The target was a bacterial (S)-ureidoglycine aminohydrolase cupin domain-containing protein.

Target sequence: MIDLSVFTALSGIDLGQLKDKPTTLNPGQQEAAHSLWTSPDGVLEIGLWECTPGQFTADRSAAAEFCYFLEGRIVMTHLDGTKKTLGPGDAIMLPKGWKGTWEIQEHTRKIFVFFEG

Starting nanobody, numbered sequentially along the chain: DVQLVESGGGLVQAGGSLRLSCAASGFTYDDYYDYWGRQAPGKGREWVSGITLIYGETAYASSVKGRFTISRDNAKNTLYLQMNNLKPEDTALYYCARRVLAIPGLDYWGQGTQVTVSS

Computed backbone of the complex, before any changes:
């Protein structure tokens, strides 16, 4: 049997307590996340994430990530110095193995998909 | 000091049953994906079965579907694997594992419990 999962009002979902971001380059930066769905075989995860202003390092060696931003403004810098600026309504596909930094310029919220594949 | 401790392994004749347990402690995150894997001698790790926390959805490797049942007792923080109709090819070291969701690459697993199925 297939049971359809529906997620509504994504910008308003309570993601729980903000916690210090371990990879931050700006002490006091905080994040929260909430997993919405995981495939039963564990290869896919869909969730929500939010983060306060600041910079942090990011590493996608374990899984690729698709991001769709609901709020905020983000500058991502790839290891070669290439930059991408993203805001509400924008999406980015971070391939498995991607490494770089994110600069959160305004309180930011995204929906993401992790996949191992 | 997170910890996953497996128990319930042993020697069993083909056609028999075992129930594995995995006690979890020390975790402070909110969201997990729990699973069992196994490793036979000279082989790589094989995912066996998983269970999602929020919806309790389960999946199984094709080699065990219909014979194994994963379950979870949240009150005891314990993951179970009921293994029925065991076959010699099920012989392996069985690991429970917990993936912390929303953080890529953060998996914990125990030391494992040996299951040996004699013909």
């Amino acid at each position: 049997m297939i049971d359809l999962s529906v997620f509504t009002a994504l910008s308003g979902i309570d993601l729980g307590q903000l916690k210090d971001k371990p990879t931050t380059l700006n002490p006091g930066q905080q994040e929260a996340a909430h997993s919405l769905w995981t495939s039963p075989d564990g290869v896919l995860e869909i969730g929500l994430w939010e983060c306060t202003p600041g910079q942090f390092t990011a590493d996608r060696s374990a899984a690729a990530e698709f991001c769709y931003f609901l709020e905020g403004r983000i500058v991502m810098t790839h290891l070669d110095g290439t930059k991408k600026t993203l805001g509400p309504g924008d999406a980015i596909m971070l391939p498995k193995g991607w490494k770089g930094t994110w600069e959160i310029q305004e309180h930011t919220r995204k929906i993401f998909v992790f996949f191992e594949g | 000091d997170v910890q996953l401790v497996e128990s319930g392994g042993g020697l069993v004749q083909a056609g028999g049953s075992l129930r594995l347990s995995c006690a979890a402690s020390g975790f402070t995150y909110d969201d997990y994906y729990d699973y069992w894997g196994r490793q036979a001698p000279g082989k790589g790790r094989e995912w066996v079965s998983g269970i999602t926390l929020i919806y309790g959805e389960t999946a199984y490797a094709s080699s065990v579907k219909g014979r194994f049942t994963i379950s979870r007792d949240n009150a005891k923080n314990t993951l179970y694997l009921q293994m029925n109709n065991l076959k010699p090819e099920d012989t392996a070291l069985y690991y429970c594992a917990r993936r912390v969701l929303a953080i890529p690459g953060l998996d914990y697993w125990g030391q494992g419990t040996q299951v040996t199925v004699s013909s």

All structures and outcomes here come from computation, and none was measured.

## Candidate 1: Tyr33

The first mutation put histidine in place of Tyr33, in the binder's CDR1 loop. The tyrosine lay against the target's Thr38, Pro40 and Gly42 and hydrogen-bonded to the backbone of the last two. Predicted binding was reduced, so the starting design remained the running best. The candidate could not be placed reliably on the target, perhaps because the shorter histidine could not reach those backbone atoms.

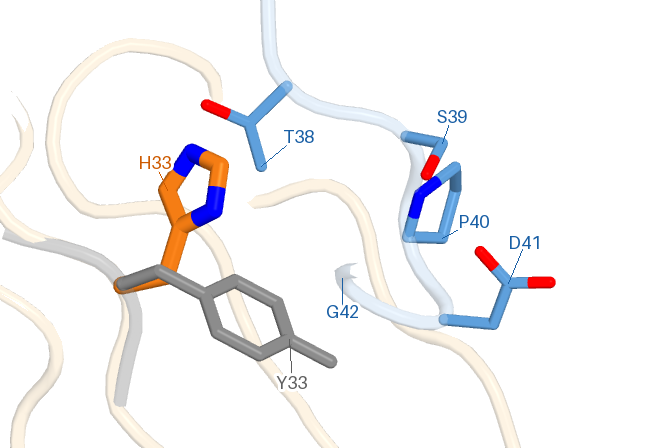
Histidine (orange) in place of Tyr33 (gray), laid onto the earlier design's pose, with target residues Thr38 to Gly42 in blue. Throughout, dashed lines are the polar contacts of just the one model drawn; some don't hold up in repeat predictions, and the text doesn't count them.

## Candidate 2: Arg99

Lysine went in place of Arg99, a CDR3 residue that formed a salt bridge with the target's Glu116 and a hydrogen bond to its Gly42 backbone. Computed binding went up sharply, and this became the running best. Lysine made the same contacts, so they do not explain the gain. Its compact charged tip may have fitted better than arginine's broad guanidinium group.

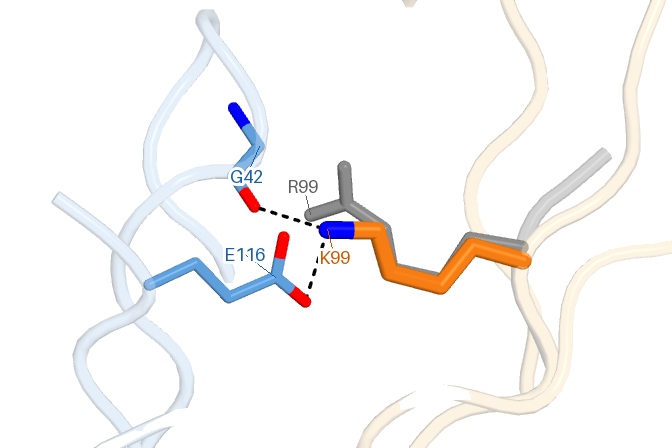
Lysine in place of Arg99, with the target's Gly42 and Glu116.

## Candidate 3: Asp31

Next came glutamate in place of Asp31 in CDR1, where aspartate rested on the target's Ser35 and hydrogen-bonded to its backbone. The modelled interaction got stronger, and Glu31 joined Lys99 in the running best. Glutamate kept the Ser35 contacts and also lay against the target's His34, forming a hydrogen bond with it. Its extra methylene probably supplied the reach. Meanwhile, the binder's Lys99 lost its bond to the target's Gly42.

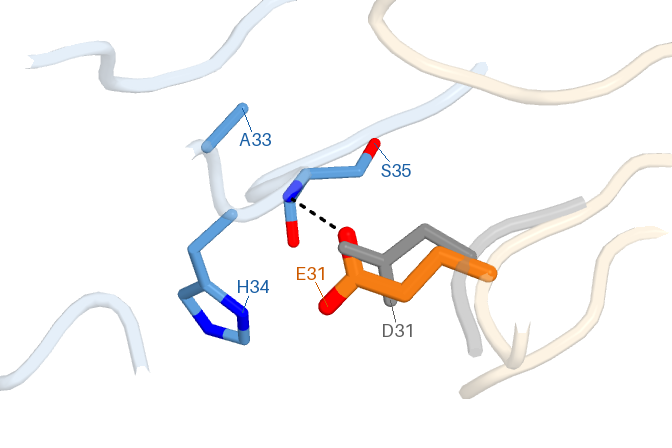
Glutamate in place of Asp31, with the target's Ala33, His34 and Ser35.

## Candidate 4: Tyr33

Valine was tried in place of Tyr33, which by now touched the target's Thr38 and nestled against its Pro40, Asp41 and Gly42, hydrogen-bonding to that loop's backbone. The candidate greatly underperformed the running best in silico and was dropped. No dependable binding pose emerged. Short, branched valine has neither a ring to lay against the loop nor a hydroxyl to bond with it, which probably explains the loss.

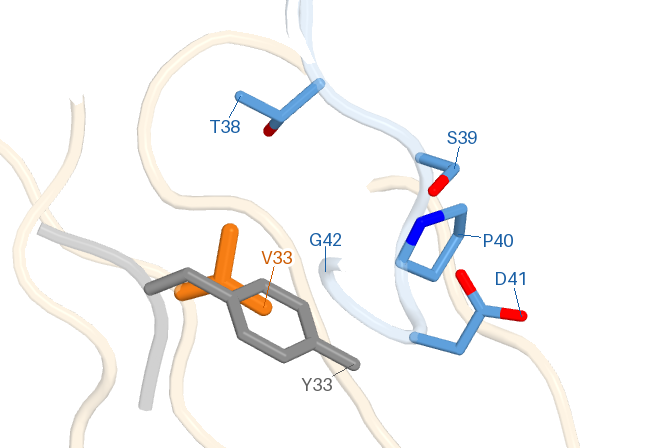
Valine in place of Tyr33, with target residues Thr38 to Gly42.

## Candidate 5: Gly105

This candidate had aspartate in place of Gly105, a CDR3 residue that only grazed the target's Ala62. Computed binding went down steeply, and glycine stayed. Aspartate made fuller contact with Ala62, and the binder's Ala102 met the target's Ala33, while the binder's Thr52 lost the target's Thr38. Added contact is therefore no guarantee of a gain. The loop may have needed glycine's backbone freedom, or the site may have disfavored a negative charge.

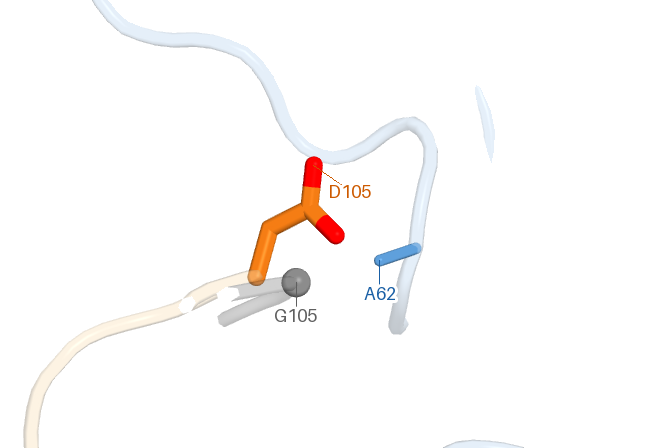
Aspartate in place of Gly105, with the target's Ala62.

## Candidate 6: Lys99

Arginine returned in place of Lys99, which was salt-bridged to the target's Glu116. The modelled interaction got weaker, and the running best kept lysine. Arginine preserved the bridge and restored the hydrogen bond to the target's Gly42 backbone. Lysine had now been preferred with either aspartate or glutamate at binder position 31, suggesting that side-chain fit mattered more than that bond.

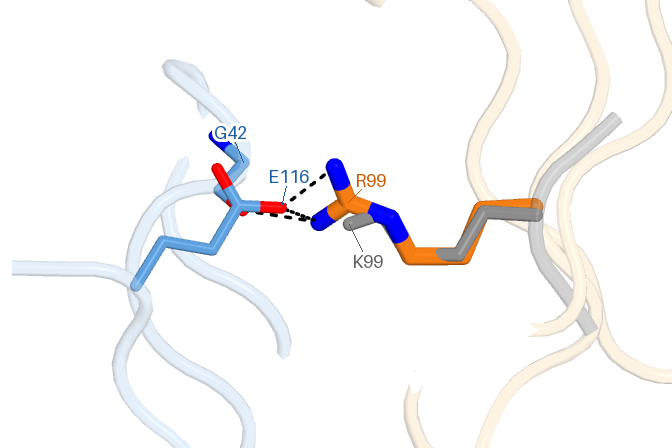
Arginine in place of Lys99, with the target's Gly42 and Glu116.

## Candidate 7: Leu101

Arginine was then put in place of Leu101, a CDR3 side chain lying against the target's Ser35 and Glu45. The mutation was predicted to diminish binding greatly and was discarded. The complex could not be modelled with confidence. Although a nearby glutamate might seem to invite a positive charge, arginine was probably too long and polar for the space leucine filled.

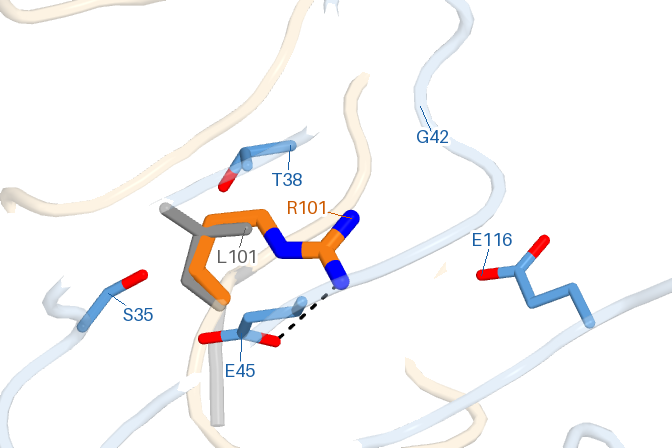
Arginine in place of Leu101, with the target's Ser35, Thr38, Gly42, Glu45 and Glu116.

## Candidate 8: Glu31 and Ala59

Two mutations came together: tyrosine in place of Glu31 and valine in place of Ala59. The glutamate hydrogen-bonded to the target's His34 and Ser35, while the alanine, in CDR2, sat against its Pro40 and Asp41. Predicted binding was much reduced, and neither was kept. The binder's placement became uncertain. Lost hydrogen bonds or crowding at the target loop could be responsible, but the two effects cannot be separated.

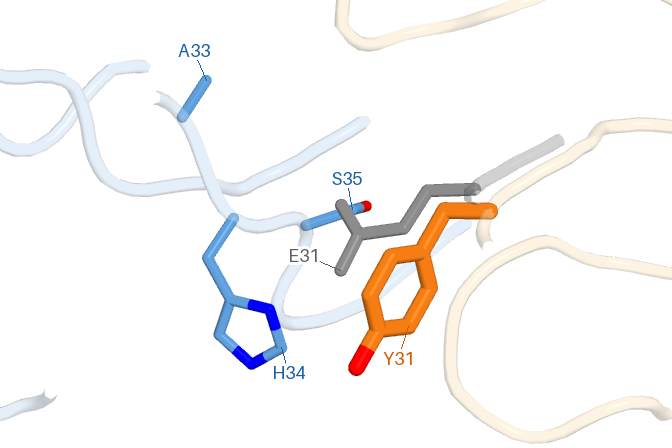
Tyrosine in place of Glu31, laid onto the earlier design's pose, with the target's Ala33, His34 and Ser35.

## Candidate 9: Thr52

Alanine went in place of Thr52, a CDR2 residue that leaned on the target's Thr38. This candidate underperformed in silico, leaving the running best as it was. Alanine scarcely reached Thr38, which also lost contact with the binder's Tyr33 and gained contact with its Leu101. The smaller side chain probably left this patch less well filled.

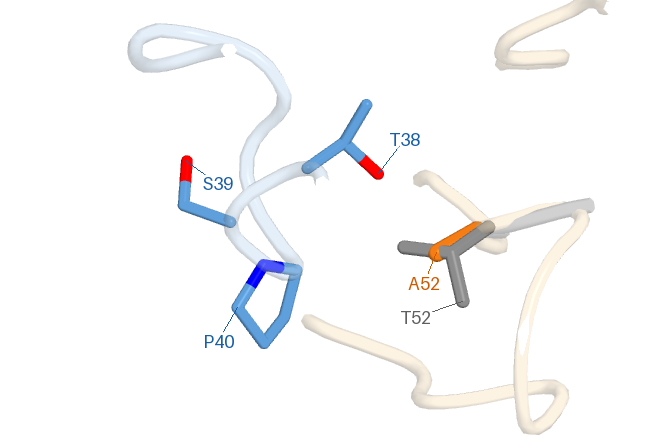
Alanine in place of Thr52, with the target's Thr38, Ser39 and Pro40.

## Candidate 10: Tyr33

Here serine stood in place of Tyr33, the residue touching the target's Thr38 and hydrogen-bonding to its backbone from Pro40 to Gly42. The modelled interaction got far weaker, so tyrosine remained. No trustworthy pose was found. Serine offers a hydroxyl without a ring, and histidine a smaller ring without a hydroxyl. Together with valine, they suggest that the site needed both tyrosine's broad surface and its far-reaching polar tip.

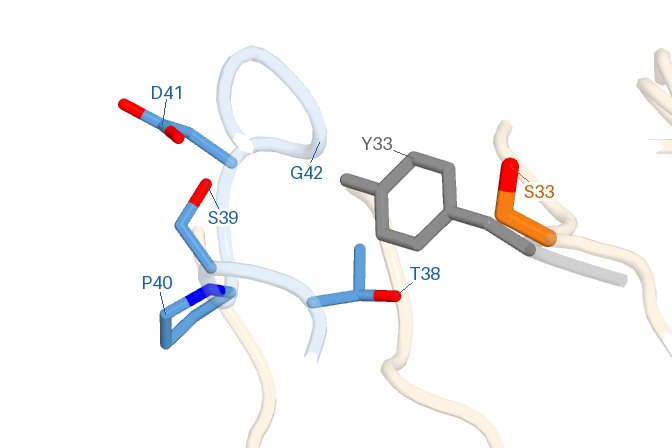
Serine in place of Tyr33, laid onto the earlier design's pose, with target residues Thr38 to Gly42.

## Candidate 11: Thr58

Phenylalanine was tried in place of Thr58, a CDR2 residue in only glancing contact with the target's Pro40. Computed binding went down a long way, and the mutation was set aside. Without a reliable pose, contacts cannot explain this result. The bulky ring may have disturbed CDR2 itself.

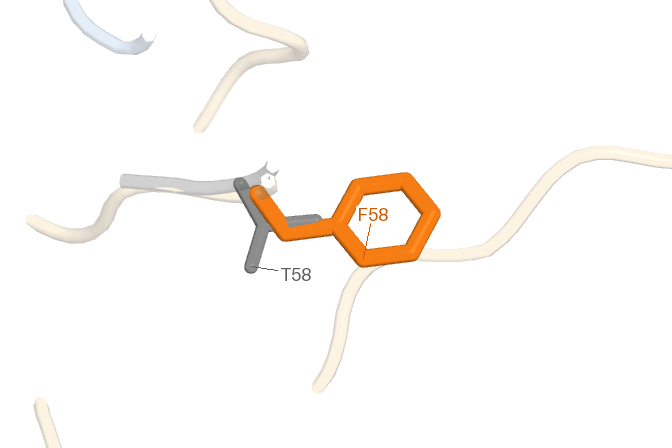
Phenylalanine in place of Thr58, laid onto the earlier design's pose, with no target residue near enough to draw.

## Candidate 12: Val100

The next mutation put proline in place of Val100, a CDR3 residue with no consistent target contact. It was predicted to diminish binding severely, and valine stayed. Proline likewise made no lasting contact, and the binder's Lys99 regained its hydrogen bond to the target's Gly42, so the contacts do not account for the loss. Proline restricts the backbone and removes an amide hydrogen, either of which could have strained CDR3.

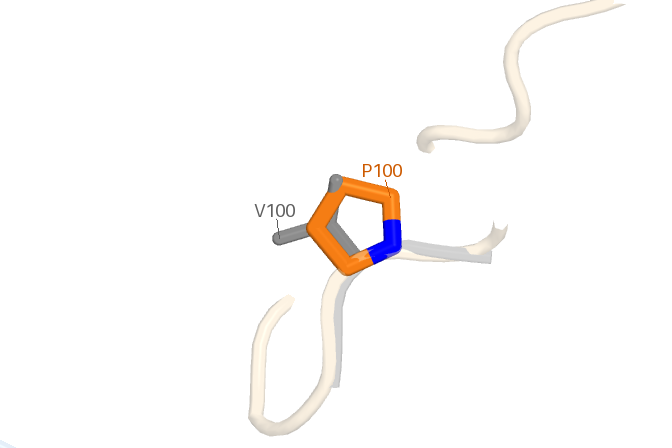
Proline in place of Val100, with no target residue near enough to draw.

## Candidate 13: Asp34 and Lys99

This candidate combined leucine in place of Asp34 with arginine in place of Lys99. The aspartate, in CDR1, had no persistent target contact, while the lysine paired with the target's Glu116. Predicted binding was greatly reduced, and both mutations were dropped. No convincing complex was obtained. Arginine alone had cost less, hinting that leucine added harm, perhaps by upsetting polar interactions within the binder.

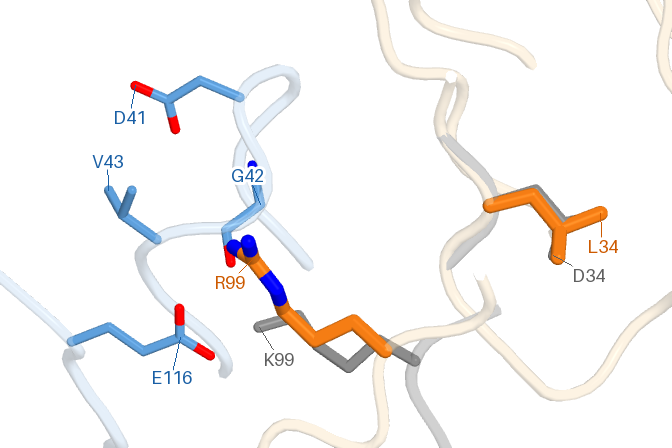
Arginine in place of Lys99 and leucine in place of Asp34, laid onto the earlier design's pose, with the target's Asp41, Gly42, Val43 and Glu116.

## Candidate 14: Ile54 and Ala59

CDR2 received tyrosine in place of Ile54 and tryptophan in place of Ala59. The isoleucine brushed the target's Ser35 and Leu36, and the alanine rested on its Pro40 and Asp41. The pair underperformed the running best in silico by a wide margin and was not retained. Its pose was unresolved. Both candidates that enlarged Ala59 fared poorly, which fits a shortage of room there, although each carried a second mutation.

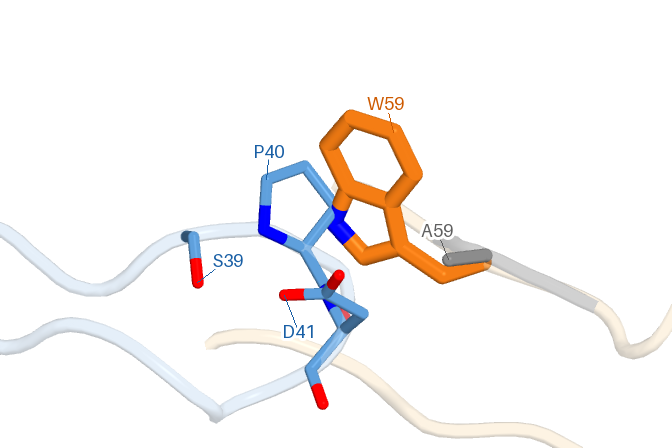
Tryptophan in place of Ala59, laid onto the earlier design's pose, with the target's Ser39, Pro40 and Asp41.

## Candidate 15: Gly50

Phenylalanine went in place of Gly50, a CDR2 residue that lightly touched the target's Pro40. The modelled interaction got much weaker, and glycine was retained. The candidate had no well-defined position on the target. Glycine's lack of a side chain may have left room for the Pro40 loop, which a ring would obstruct.

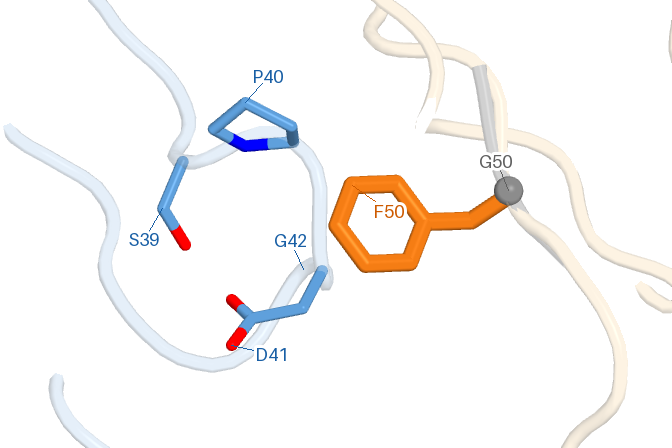
Phenylalanine in place of Gly50, laid onto the earlier design's pose, with target residues Ser39 to Gly42.

## Candidate 16: Thr52 and Ala102

Asparagine in place of Thr52 was paired with serine in place of Ala102. The threonine lay against the target's Thr38, and the alanine, in CDR3, hydrogen-bonded through its backbone to the target's Glu45. Computed binding went up, and both mutations entered the running best.

Asparagine formed a hydrogen bond with Thr38, while serine kept the backbone bond to Glu45 and added one from its hydroxyl. Elsewhere, the binder's Asp30 gained a salt bridge with the target's Lys19, and the binder's Trp47 and Ile54 settled against the target's Pro40 and Ser35, respectively. The binder's Glu31, Tyr33 and Glu57 lost their respective packing against the target's Ser35, Thr38 and Pro40. Giving polar target residues hydrogen-bonding partners plausibly helped, but neither mutation can be credited alone.

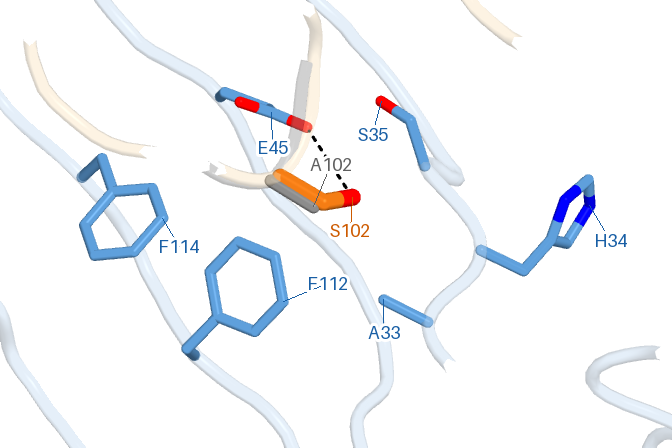
Serine in place of Ala102, with the target's Ala33 to Ser35, Glu45, Phe112 and Phe114.

## Candidate 17: Tyr55

Arginine was tried in place of Tyr55, a CDR2 residue that hydrogen-bonded to the target's Ser35 backbone and rested on its Leu36. Predicted binding was essentially unchanged, and the running best kept tyrosine. Arginine instead hydrogen-bonded to the target's Ser5 and the backbone of its Leu36, and lay against its Trp37. One set of contacts apparently made up for the other.

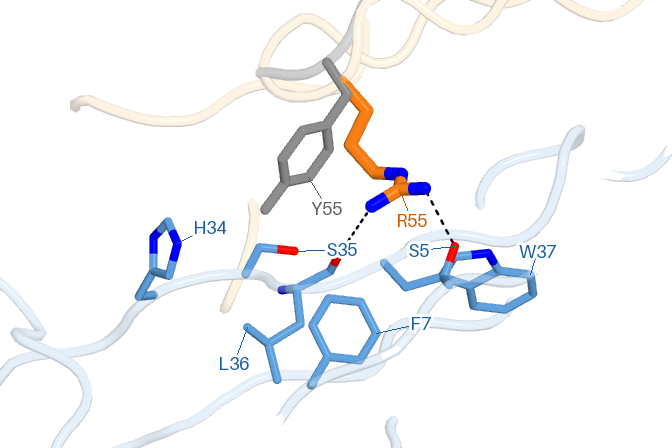
Arginine in place of Tyr55, with the target's Ser5, Phe7 and His34 to Trp37.

## What the predictions favor

Candidate 16 was the best overall and far outperformed the starting design in silico. It carried glutamate in place of Asp31, asparagine in place of Thr52, lysine in place of Arg99 and serine in place of Ala102, and its interface was modelled with confidence.

Final sequence: DVQLVESGGGLVQAGGSLRLSCAASGFTYDEYYDYWGRQAPGKGREWVSGINLIYGETAYASSVKGRFTISRDNAKNTLYLQMNNLKPEDTALYYCARKVLSIPGLDYWGQGTQVTVSS

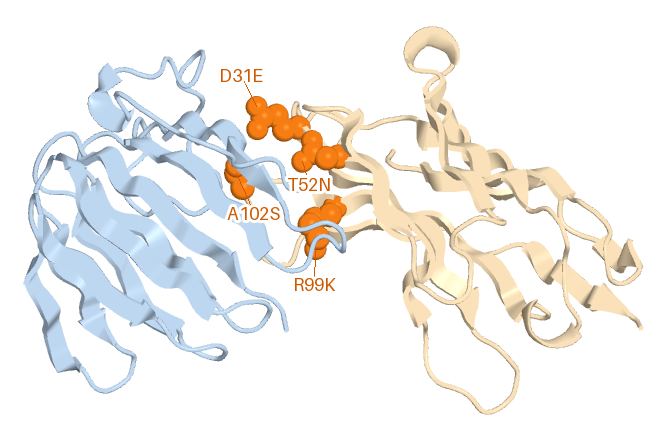
The whole final complex, with the target in pale blue, the binder in pale orange and the side chains that differ from the start as orange spheres.

At the target's Pro40 to Gly42 loop, the predictions favor tyrosine at binder position 33, supplying both an aromatic surface and a hydrogen bond to the backbone. The binder's framework Trp47 and small Ala59 flanked the same loop.

Along the target's strands, they favor polar side chains with suitable reach: glutamate at binder position 31 for His34 and Ser35 and, as a pair, asparagine at 52 for Thr38 and serine at 102 for Glu45. Leucine at 101 provided nonpolar packing on these strands, while position 55 accepted tyrosine or arginine. The target's Glu116 was better served by lysine than by arginine at binder position 99.

Some features went untested. The binder's Asp30 paired with the target's Lys19, its Pro104 lay against the target's Arg60 and Phe114, and its Asp107 sat near the target's Glu116, a possible source of repulsion.

In the binder, the predictions argue against shrinking Tyr33 or residue 52, and against arginine at 101, proline at 100, aspartate at 105 and phenylalanine at 50 or 58. With less certainty, they also disfavor enlarging Ala59. Several of these positions hardly touched the target, so the predictions favor preserving the residues that probably shape the binder's loops and leave room for the target, along with those that contact it directly.